# Nanobody substitutions against a molybdenum cofactor carrier

The surface covered by this nanobody combines a helix, a short strand and nearby loops, with a mix of aromatic, aliphatic, polar and charged side chains. It belongs to the target, a molybdenum cofactor carrier from Gammaproteobacteria, and the sequence shown may be just one domain of that protein.

Target sequence: MAEDGRIPDKYPLIILAESGYRKRTKQNVRDSDATVIIYFDYIYPKGGTELTLLECIKQSKAYLLIDGNEVSIERAAERIYLFCHQNNITTLNVAGPKGVSLPQAHSYTQHVITQMLNKIMNQDQPQT

Starting nanobody: QVQLQESGGGLVQAGGSLRLSCAASGRSFSSYAMGWYRQAPGKERELVATINTKGSPLYADSVRGRFTIARDNAKNTVYLQMNSLNPEDTAVYYCNADEGVKFGVEGKDYWGQGTQVTVSS

In silico complex, binder last:
């Protein structure tokens, strides 16, 4: 950490927001360094989550899959943070189920991203 | 494609220090994110520290301020300096090399065989 008067390198992370439109999905994959795909037990055929995964494959873009029913919020945040750190990711696209059909999925994703961002901010804090 | 060998573990009194080394053989050391993980008996393996290909370190909260990770690409070696050790740091410490994601798929992780660190009170 930067106790010697040097400003530490900020880890700039840009989170691209899900839009729900197919065109926006393709653009977000293209405009990001990587995509994190959060799903719950299954990636359903022809669903939005599958479309995102297919776009990552088509565009040869890095991706990370997280099953929100198997991975706790804390562990998911840690995995995403490591994924970004180890792969030098600065623009991260986050994808997952949308709409009212899975309300806990939205809450899970928001908590995961919040905790991941807090981990980034804590690494920038001086250690006593 | 890379082989990892840890060294520097042992028995140390609480408050003491140890320095772990991990020598890598094989190609492209500089292209791997390197890290240290540990596993205490009956617990899951957990991250201790990692250092990416640009030399930026990342630490678990339990070791920040006490442990320092560093890499030397010229010697294909990663180090973990462990200070102010306490008995809860007792574990087998594993070196890890993470190839990261290549061409839209996850890469491969490589692991050492581990080195025991025991901290007595």
């Amino acid at each position: 950490m930067a106790e010697d008067g040097r400003i530490p390198d900020k880890y700039p992370l840009i989170i691209l927001a899900e839009s729900g439109y197919r065109k926006r999905t393709k653009q977000n994959v293209r405009d990001s360094d990587a995509t994190v795909i959060i799903y719950f037990d299954y990636i359903y055929p022809k669903g939005g989550t599958e479309l995102t995964l297919l776009e990552c494959i088509k565009q040869s873009k890095a991706y990370l899959l997280i099953d929100g029913n198997e991975v706790s919020i804390e562990r998911a945040a840690e995995r995403i943070y490591l994924f970004c750190h180890q792969n030098n990711i600065t623009t991260l696209n986050v994808a997952g189920p949308k709409g009212v059909s899975l309300p806990q999925a939205h809450s899970y994703t928001q908590h995961v991203i919040t905790q991941m961002l807090n981990k980034i901010m804590n690494q920038d804090q001086p250690q006593t | 494609q890379v082989q990892l060998q840890e060294s520097g573990g042992g028995l140390v009194q609480a408050g003491g220090s140890l320095r772990l080394s991990c020598a890598a053989s094989g190609r492209s050391f500089s292209s791997y994110a390197m890290g240290w993980y540990r596993q205490a008996p009956g617990k899951e393996r957990e991250l201790v520290a990692t250092i990416n290909t640009k030399g930026s370190p990342l630490y678990a909260d339990s070791v920040r301020g006490r442990f320092t990770i560093a890499r030397d690409n010229a010697k294909n070696t990663v180090y973990l300096q462990m200070n102010s050790l306490n008995p809860e740091d007792t574990a087998v410490y594993y070196c890890n090399a993470d190839e990261g994601v290549k061409f839209g798929v996850e890469g491969k992780d490589y692991w050492g065989q581990g080195t025991q660190v025991t901290v007595s009170s």

Nothing here is measured in a lab: the structures are predicted, and every effect is judged by calculation. Each step alters the nanobody and is compared with the baseline, the best design so far. Residues are numbered sequentially along each chain, not by an antibody scheme, and CDR1 to CDR3 are the nanobody's binding loops.

## Step 1: Ala33Leu

Q: What does Ala33Leu, in CDR1, do to the starting design?

A: It is expected to enhance affinity, and it becomes the baseline. With alanine, the nanobody has no reliable predicted placement on the target. Leucine rests against Leu82, His85 and Gln86 of the target helix. Its longer, branched side chain probably fills space that a methyl group cannot reach.

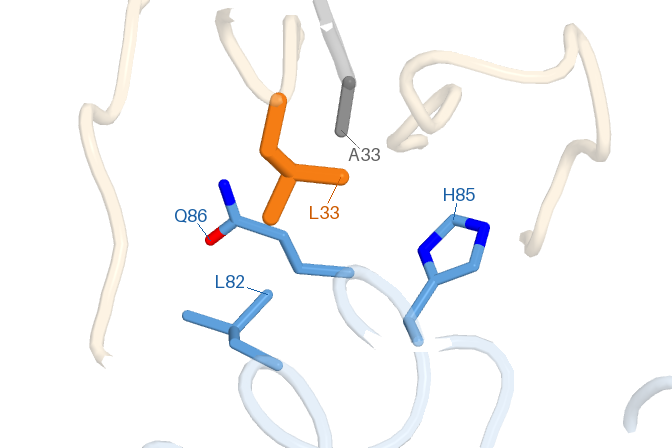
Ala33Leu with target Leu82, His85 and Gln86; in the close-ups, old side chains are gray, new ones orange and target residues blue. Each close-up shows one of several predicted models, with close polar atoms joined by dashes; the text follows the consensus of the predictions, so the two can differ.

## Step 2: Leu33Ala/Gly100Leu/Gly104Gln

Q: How does the design fare with Leu33Ala in CDR1 and Gly100Leu/Gly104Gln in CDR3?

A: Computed binding goes down sharply, so the baseline stays. No dependable placement remains. In the baseline, Leu33 lies on the helix, Gly100 grazes target Gln86, and Gly104 hydrogen-bonds backbone to backbone with target Tyr63. Step 1 makes the return to alanine a likely contributor, but the glycine replacements cannot be judged separately.

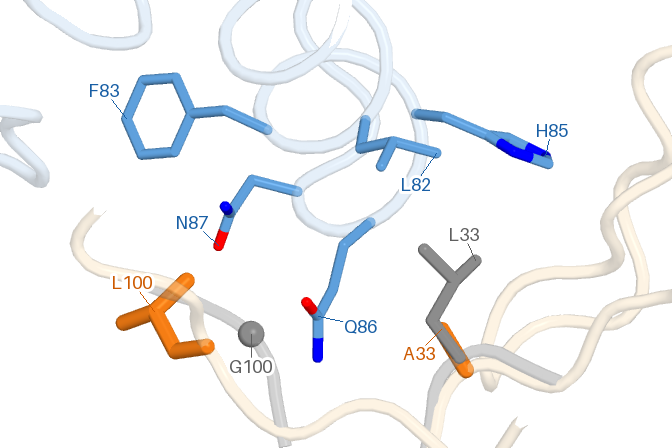
Leu33Ala and Gly100Leu with target Leu82, Phe83, His85, Gln86 and Asn87.

## Step 3: Glu106Arg

Q: What follows from Glu106Arg, a charge reversal in CDR3?

A: The variant is expected to be a much weaker binder and is dropped. Glu106 forms a salt bridge with target Arg79, whereas the arginine version has no convincing position on the target. Repulsion between two positive side chains is a plausible cause.

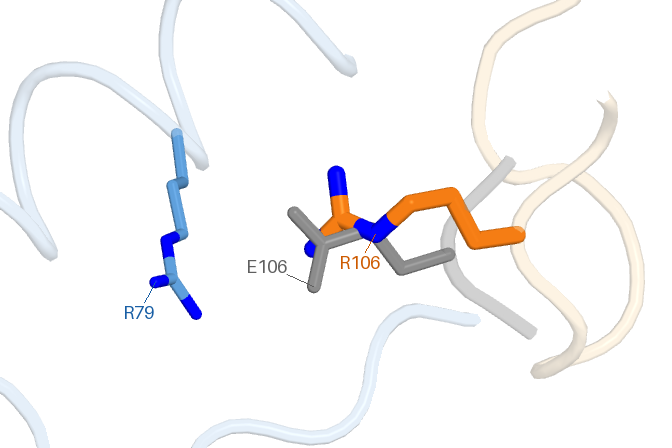
Glu106Arg with target Arg79.

## Step 4: Glu106His

Q: How does Glu106His compare with the baseline?

A: It is favored by the calculation and is carried forward. Histidine exchanges the salt bridge for packing against target Arg79, and a largely neutral ring can sit beside arginine with little repulsion.

Elsewhere, nanobody Gly104 gains a backbone-to-backbone hydrogen bond with target Leu65. Nanobody Lys54 stops packing against target Asn88, and the backbone of nanobody Phe103 loses a hydrogen bond to target Tyr63. The benefit may lie partly in how CDR3 settles along the target strand.

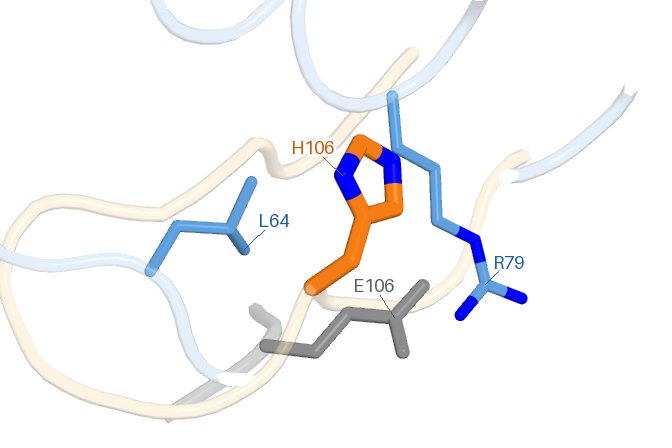
Glu106His with target Leu64 and Arg79.

## Step 5: Gly100Ser/Val101Asp/Val105Leu

Q: What is the effect of Gly100Ser/Val101Asp/Val105Leu, all in CDR3?

A: The set is expected to reduce affinity greatly and is not kept. The model cannot place this variant with confidence. Baseline Val101 nestles against target Leu64 and Phe83, and its backbone hydrogen-bonds to target Gln86 and Asn87. Gly100 only brushes target Gln86, as Val105 does target Leu64 and Leu65. A charged aspartate beside hydrophobic residues could be costly, though it is not tested alone.

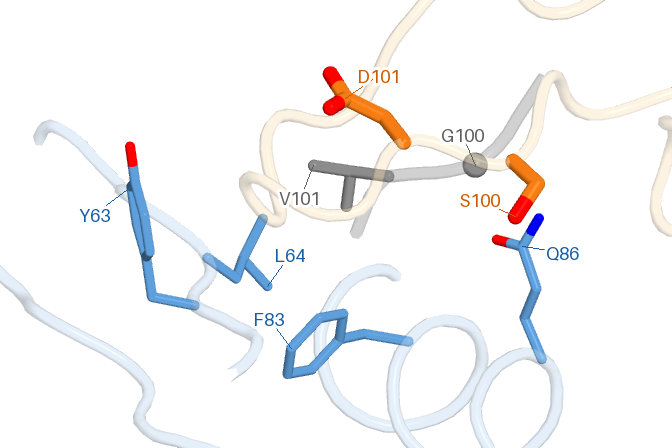
Val101Asp and Gly100Ser with target Tyr63, Leu64, Phe83 and Gln86.

## Step 6: Thr53Ser/Tyr59Thr/Asp109Gln

Q: How do Thr53Ser/Tyr59Thr in CDR2 and Asp109Gln in CDR3 work out together?

A: The combination is superior by the score and becomes the baseline. Positions 53 and 109 have no lasting target contact before or after. The backbone hydrogen bond from Tyr59 to target Gln123 disappears with threonine. These contacts do not explain the gain.

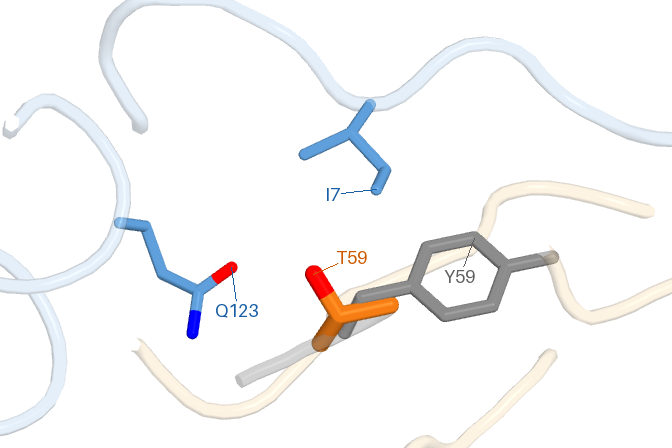
Tyr59Thr with target Ile7 and Gln123.

## Step 7: Gly55Thr/Ser56Asn/Phe103Tyr

Q: What comes of Gly55Thr/Ser56Asn in CDR2 with Phe103Tyr in CDR3?

A: Computed binding is essentially unchanged, and the baseline is retained. Neither residue at position 55 engages the target steadily. Asn56 keeps serine's backbone hydrogen bond to target His85 and adds a hydrogen bond to target Asn88. Tyr103 lies against target Lys61, Ala62 and Tyr63, just as phenylalanine does, which suggests either ring fits there. An extra hydrogen bond need not bring a net gain.

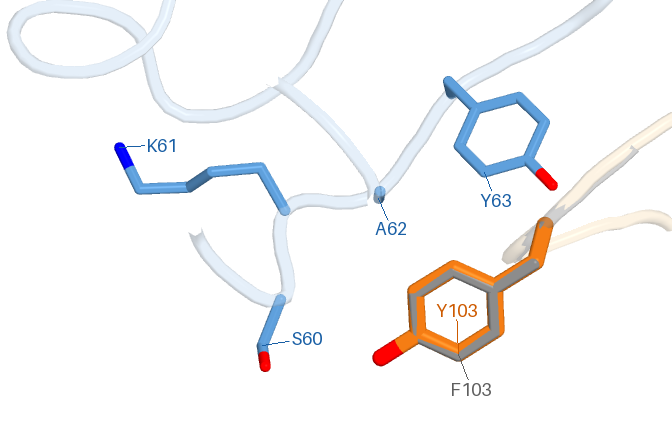
Phe103Tyr with target Ser60, Lys61, Ala62 and Tyr63.

## Step 8: Leu33Val/Lys54Asp/Leu58Ile

Q: How does the calculation treat Leu33Val in CDR1 with Lys54Asp/Leu58Ile in CDR2?

A: It strongly disfavors them, and they are discarded. The complex no longer has a trustworthy arrangement. In the baseline, Leu33 sits on the helix, Leu58 contacts target Tyr11, Tyr81, His85 and Gln123, and Lys54 just reaches target Asn88. Valine and isoleucine branch closer to the backbone than leucine and may fit poorly, but the new negative charge could also matter.

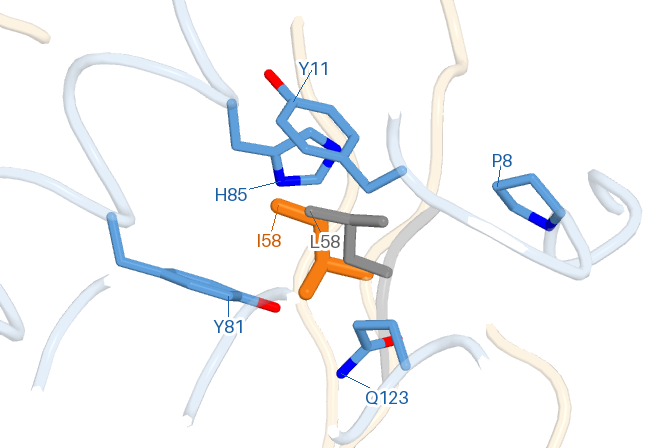
Leu58Ile with target Pro8, Tyr11, Tyr81, His85 and Gln123.

## Step 9: Lys54Gly/Glu99Thr/Lys108Asp

Q: What happens with Lys54Gly in CDR2 and Glu99Thr/Lys108Asp in CDR3?

A: This variant is expected to be a stronger binder and takes over as the baseline. The faint contacts of Lys54 with target Asn88 and Glu99 with target Gln86 vanish, and position 108 makes no regular contact either way.

Nanobody Ser53 gains a backbone hydrogen bond to target Gln86, while nanobody Val101 stops packing against target Leu64 and Phe83. A flexible glycine next door might help Ser53 approach the helix, but no single substitution can be credited.

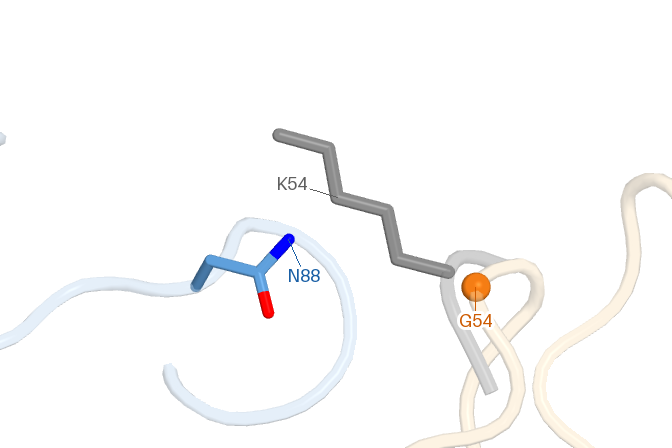
Lys54Gly with target Asn88.

## Step 10: Ser31Glu/Leu33Lys/Asn52Ile

Q: Where do Ser31Glu/Leu33Lys in CDR1 and Asn52Ile in CDR2 leave the design?

A: It is far inferior by the score, so the baseline holds. No reliable complex emerges. The baseline's Ser31 backbone hydrogen-bonds to target Gln86, near the Leu33 contact. Asn52 lies against target His85 and hydrogen-bonds to that residue's backbone and to target Asn88. Isoleucine cannot form side-chain hydrogen bonds, and lysine brings charge into a packed site, so either could contribute.

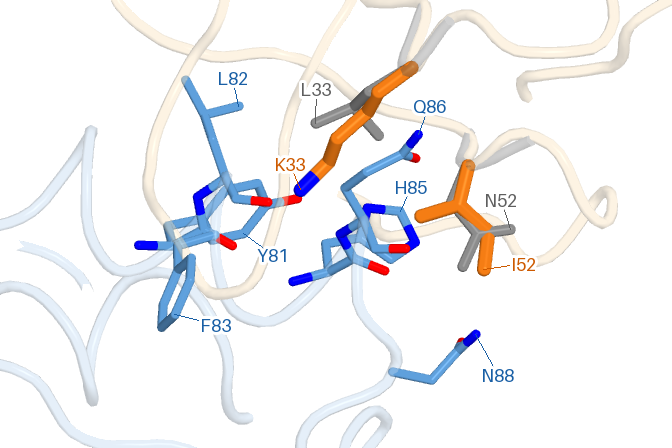
Leu33Lys and Asn52Ile with target Tyr81, Leu82, Phe83, His85, Gln86 and Asn88.

## Step 11: Ser53Ile/Leu58Ile/Gly100Asn

Q: What do Ser53Ile/Leu58Ile in CDR2 and Gly100Asn in CDR3 bring?

A: They are expected to reduce affinity severely and are left behind. The variant's placement is uncertain. In the baseline, target Gln86 has a hydrogen bond with the Ser53 backbone and a glancing contact with Gly100, so larger residues might crowd it. Leu58 rests on target Tyr11, Tyr81 and His85. Isoleucine there also features in step 8, but never alone.

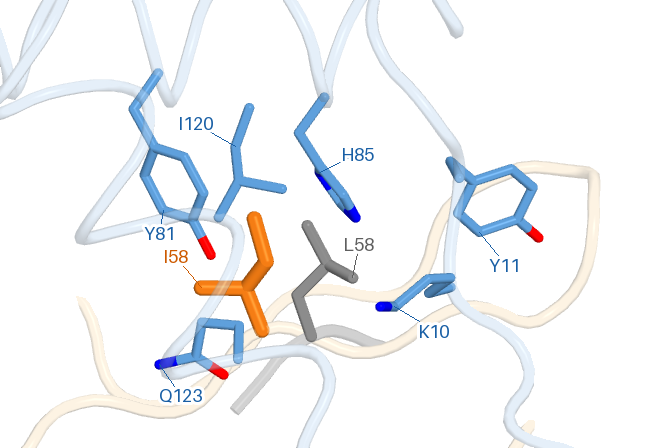
Leu58Ile with target Lys10, Tyr11, Tyr81, His85, Ile120 and Gln123.

## Step 12: His106Glu

Q: How does His106Glu, restoring the original CDR3 residue, perform in this background?

A: Computed binding goes down, and histidine stays. Glutamate still packs against target Arg79 and forms salt bridges with both Arg75 and Arg79 of the target. Nanobody Val105 also gains packing against target Leu65. The contacts look richer and do not explain the decline, although it agrees with step 4. Exposed salt bridges may barely repay the cost of shedding water.

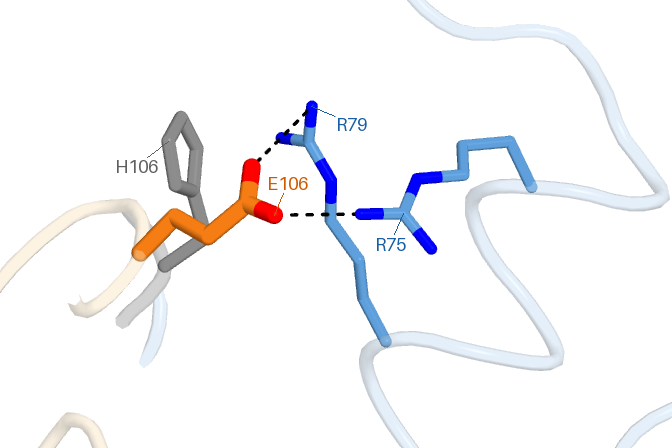
His106Glu with target Arg75 and Arg79.

## Step 13: Pro57Thr

Q: What does Pro57Thr do in CDR2?

A: It is heavily disfavored by the calculation, and proline is kept. Both residues only skim target His85. Nanobody Asp61 and Arg64 gain hydrogen bonds to target Asn122, the latter to its backbone, while nanobody Ser53 loses its backbone bond to target Gln86. Proline restricts backbone motion, so its role may be to hold CDR2 in shape.

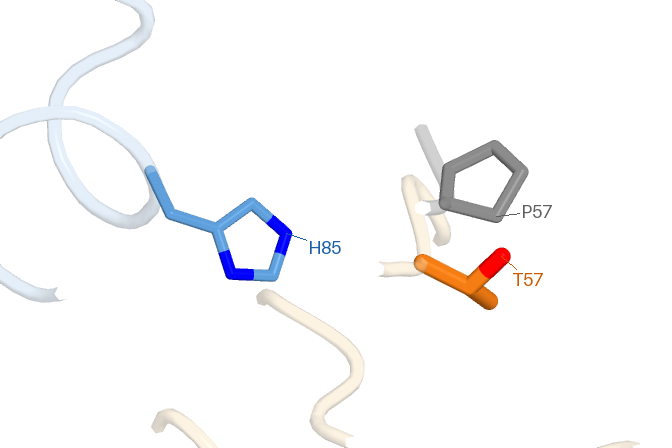
Pro57Thr with target His85.

## Step 14: Leu33Ser

Q: How does Leu33Ser affect the design?

A: A much weaker binder is expected, and the baseline stands. Serine keeps contact with target Gln86 but not with target Leu82 or His85, and the nanobody shifts. Its Ser31 loses the backbone hydrogen bond to target Gln86, while its Leu47 loses packing and its Thr50 a hydrogen bond with target Tyr81. Nanobody Val101 picks up target Ala62. Leucine appears to seat the surrounding interface in a way a small polar residue cannot.

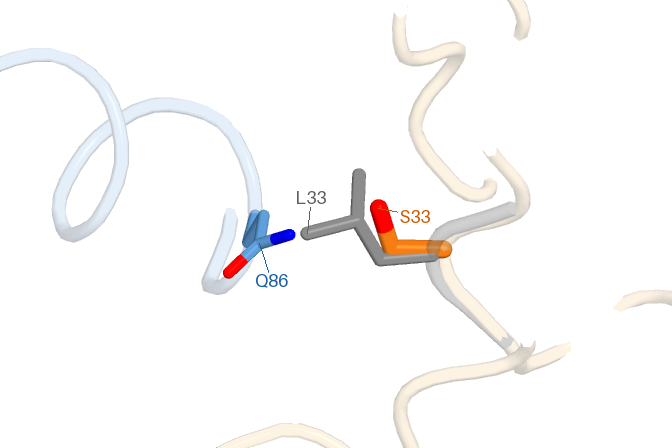
Leu33Ser with target Gln86.

## Step 15: Leu33Pro/Leu58Phe/His106Leu

Q: What results from Leu33Pro/Leu58Phe/His106Leu, one substitution in each CDR?

A: Computed binding drops steeply, and none is adopted. The model finds no secure placement. The set alters both leucines that flank target His85, as well as the histidine beside target Arg79. Proline could distort the backbone and phenylalanine could crowd the target's aromatic residues, but their effects cannot be separated.

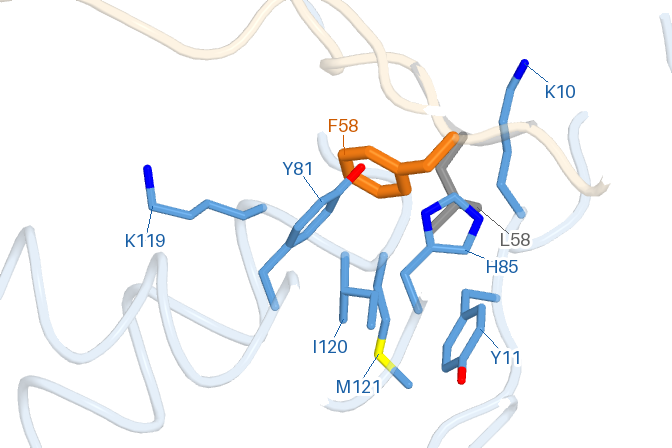
Leu58Phe with target Lys10, Tyr11, Tyr81, His85, Lys119, Ile120 and Met121.

## Step 16: Thr50Ser/Leu58Trp/Phe103Met

Q: How do Thr50Ser/Leu58Trp in CDR2 and Phe103Met in CDR3 compare with the baseline?

A: They are greatly inferior by the score and are set aside. No well-defined complex is predicted. Baseline Thr50 hydrogen-bonds to target Tyr81 and His85 and also packs against that tyrosine. Serine retains the hydroxyl but lacks the methyl group. Tryptophan may be too bulky for Leu58's place, and methionine removes the ring lying along target Lys61 to Tyr63. Any of these might contribute.

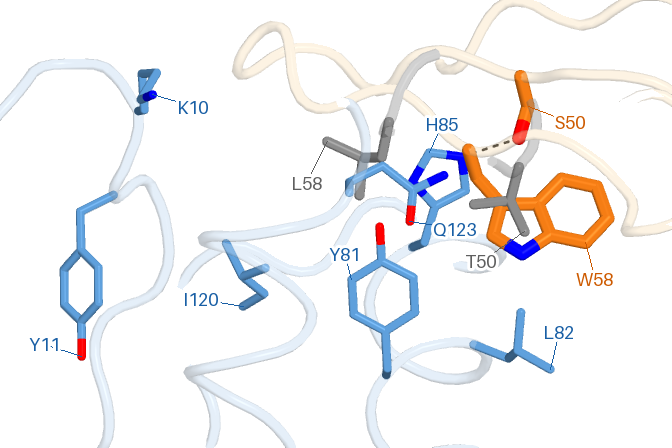
Leu58Trp and Thr50Ser with target Lys10, Tyr11, Tyr81, Leu82, His85, Ile120 and Gln123.

## Step 17: Leu33Phe

Q: What is the effect of Leu33Phe alone?

A: It is expected to reduce affinity drastically, so leucine remains. Leucine's fit against target Leu82, His85 and Gln86 gives way to a complex the model cannot settle. Hydrophobicity alone seems insufficient: a rigid ring is probably too large or awkwardly shaped, just as alanine and serine appear too small.

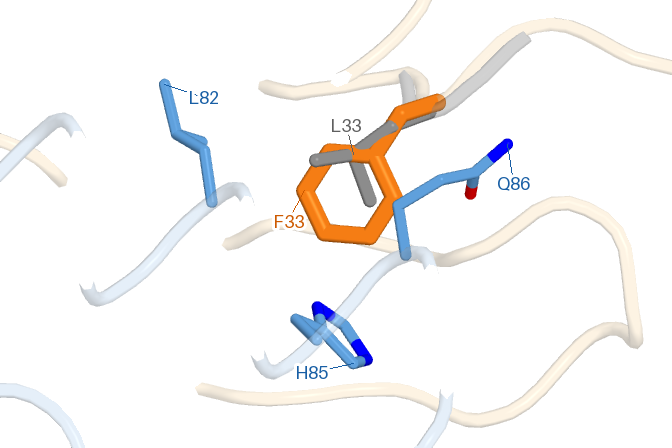
Leu33Phe with target Leu82, His85 and Gln86.

## Step 18: Ser31Leu/Leu33Lys/Ser53Leu

Q: How does the design fare with Ser31Leu/Leu33Lys in CDR1 and Ser53Leu in CDR2?

A: The calculation disfavors it by a wide margin, and the baseline is unchanged. The variant has no credible placement. Both baseline serines hydrogen-bond to target Gln86 through their backbones, and bulkier leucines might hinder that approach. Lysine again displaces Leu33, as in step 10, but is not isolated in either case.

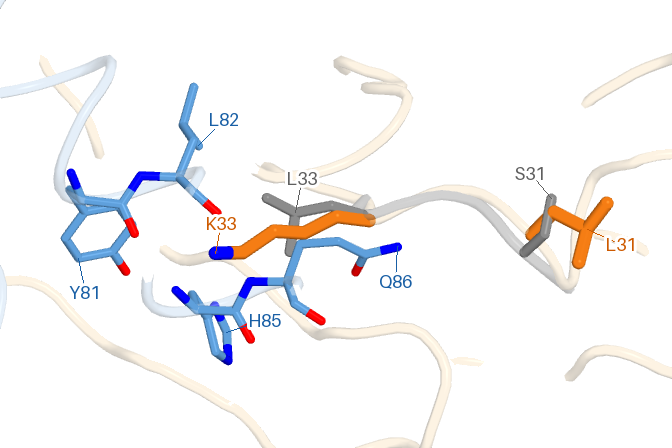
Leu33Lys and Ser31Leu with target Tyr81, Leu82, His85 and Gln86.

## What this target wants from a binder

The best design is the baseline from step 9, carrying Ala33Leu/Thr53Ser/Lys54Gly/Tyr59Thr/Glu99Thr/Glu106His/Lys108Asp/Asp109Gln. It is expected to be a far stronger binder than the start, and its interface is predicted with confidence.

Final nanobody: QVQLQESGGGLVQAGGSLRLSCAASGRSFSSYLMGWYRQAPGKERELVATINSGGSPLTADSVRGRFTIARDNAKNTVYLQMNSLNPEDTAVYYCNADTGVKFGVHGDQYWGQGTQVTVSS

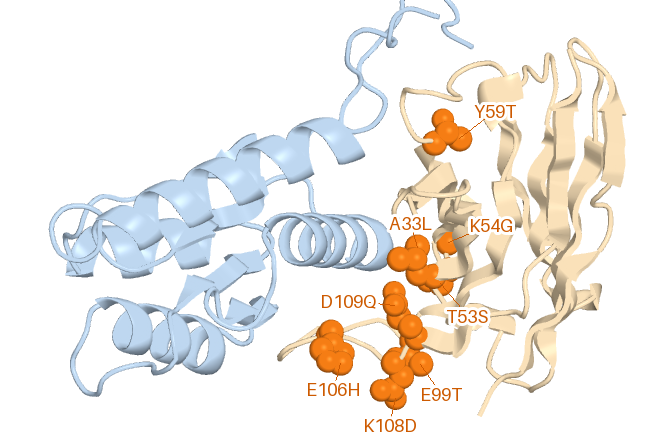
The whole final complex, with the target pale blue, the nanobody pale orange and side chains that differ from the start as orange spheres.

On the target helix, the predictions most clearly favor a medium-sized aliphatic side chain, leucine, at nanobody position 33, against target Leu82, His85 and Gln86. Around it, nanobody Leu47, Thr50 and Leu58 cover target Tyr81. The polar side chains of nanobody Thr50 and Asn52 hydrogen-bond around target His85, and the backbones of nanobody Ser31, Ser53 and Ser56 bond to target Gln86 or His85. Nanobody Pro57 is favored despite its slight contact, possibly for its rigidity.

Along the target strand, the modelled CDR3 pairs the backbones of Lys102 and Gly104 with target Tyr63, and that of Gly104 with target Leu65 too. An aromatic ring at nanobody position 103 lies alongside. At nanobody position 106, facing target Arg79, histidine is favored over glutamate.

The predictions argue against alanine, serine or phenylalanine at nanobody position 33, threonine at 57 and arginine at 106. Replacing nanobody Leu58 or Gly100 also looks risky, though that evidence comes only from combined substitutions. Overall, they favor a close fit and well-placed loops over simply adding salt bridges or hydrogen bonds.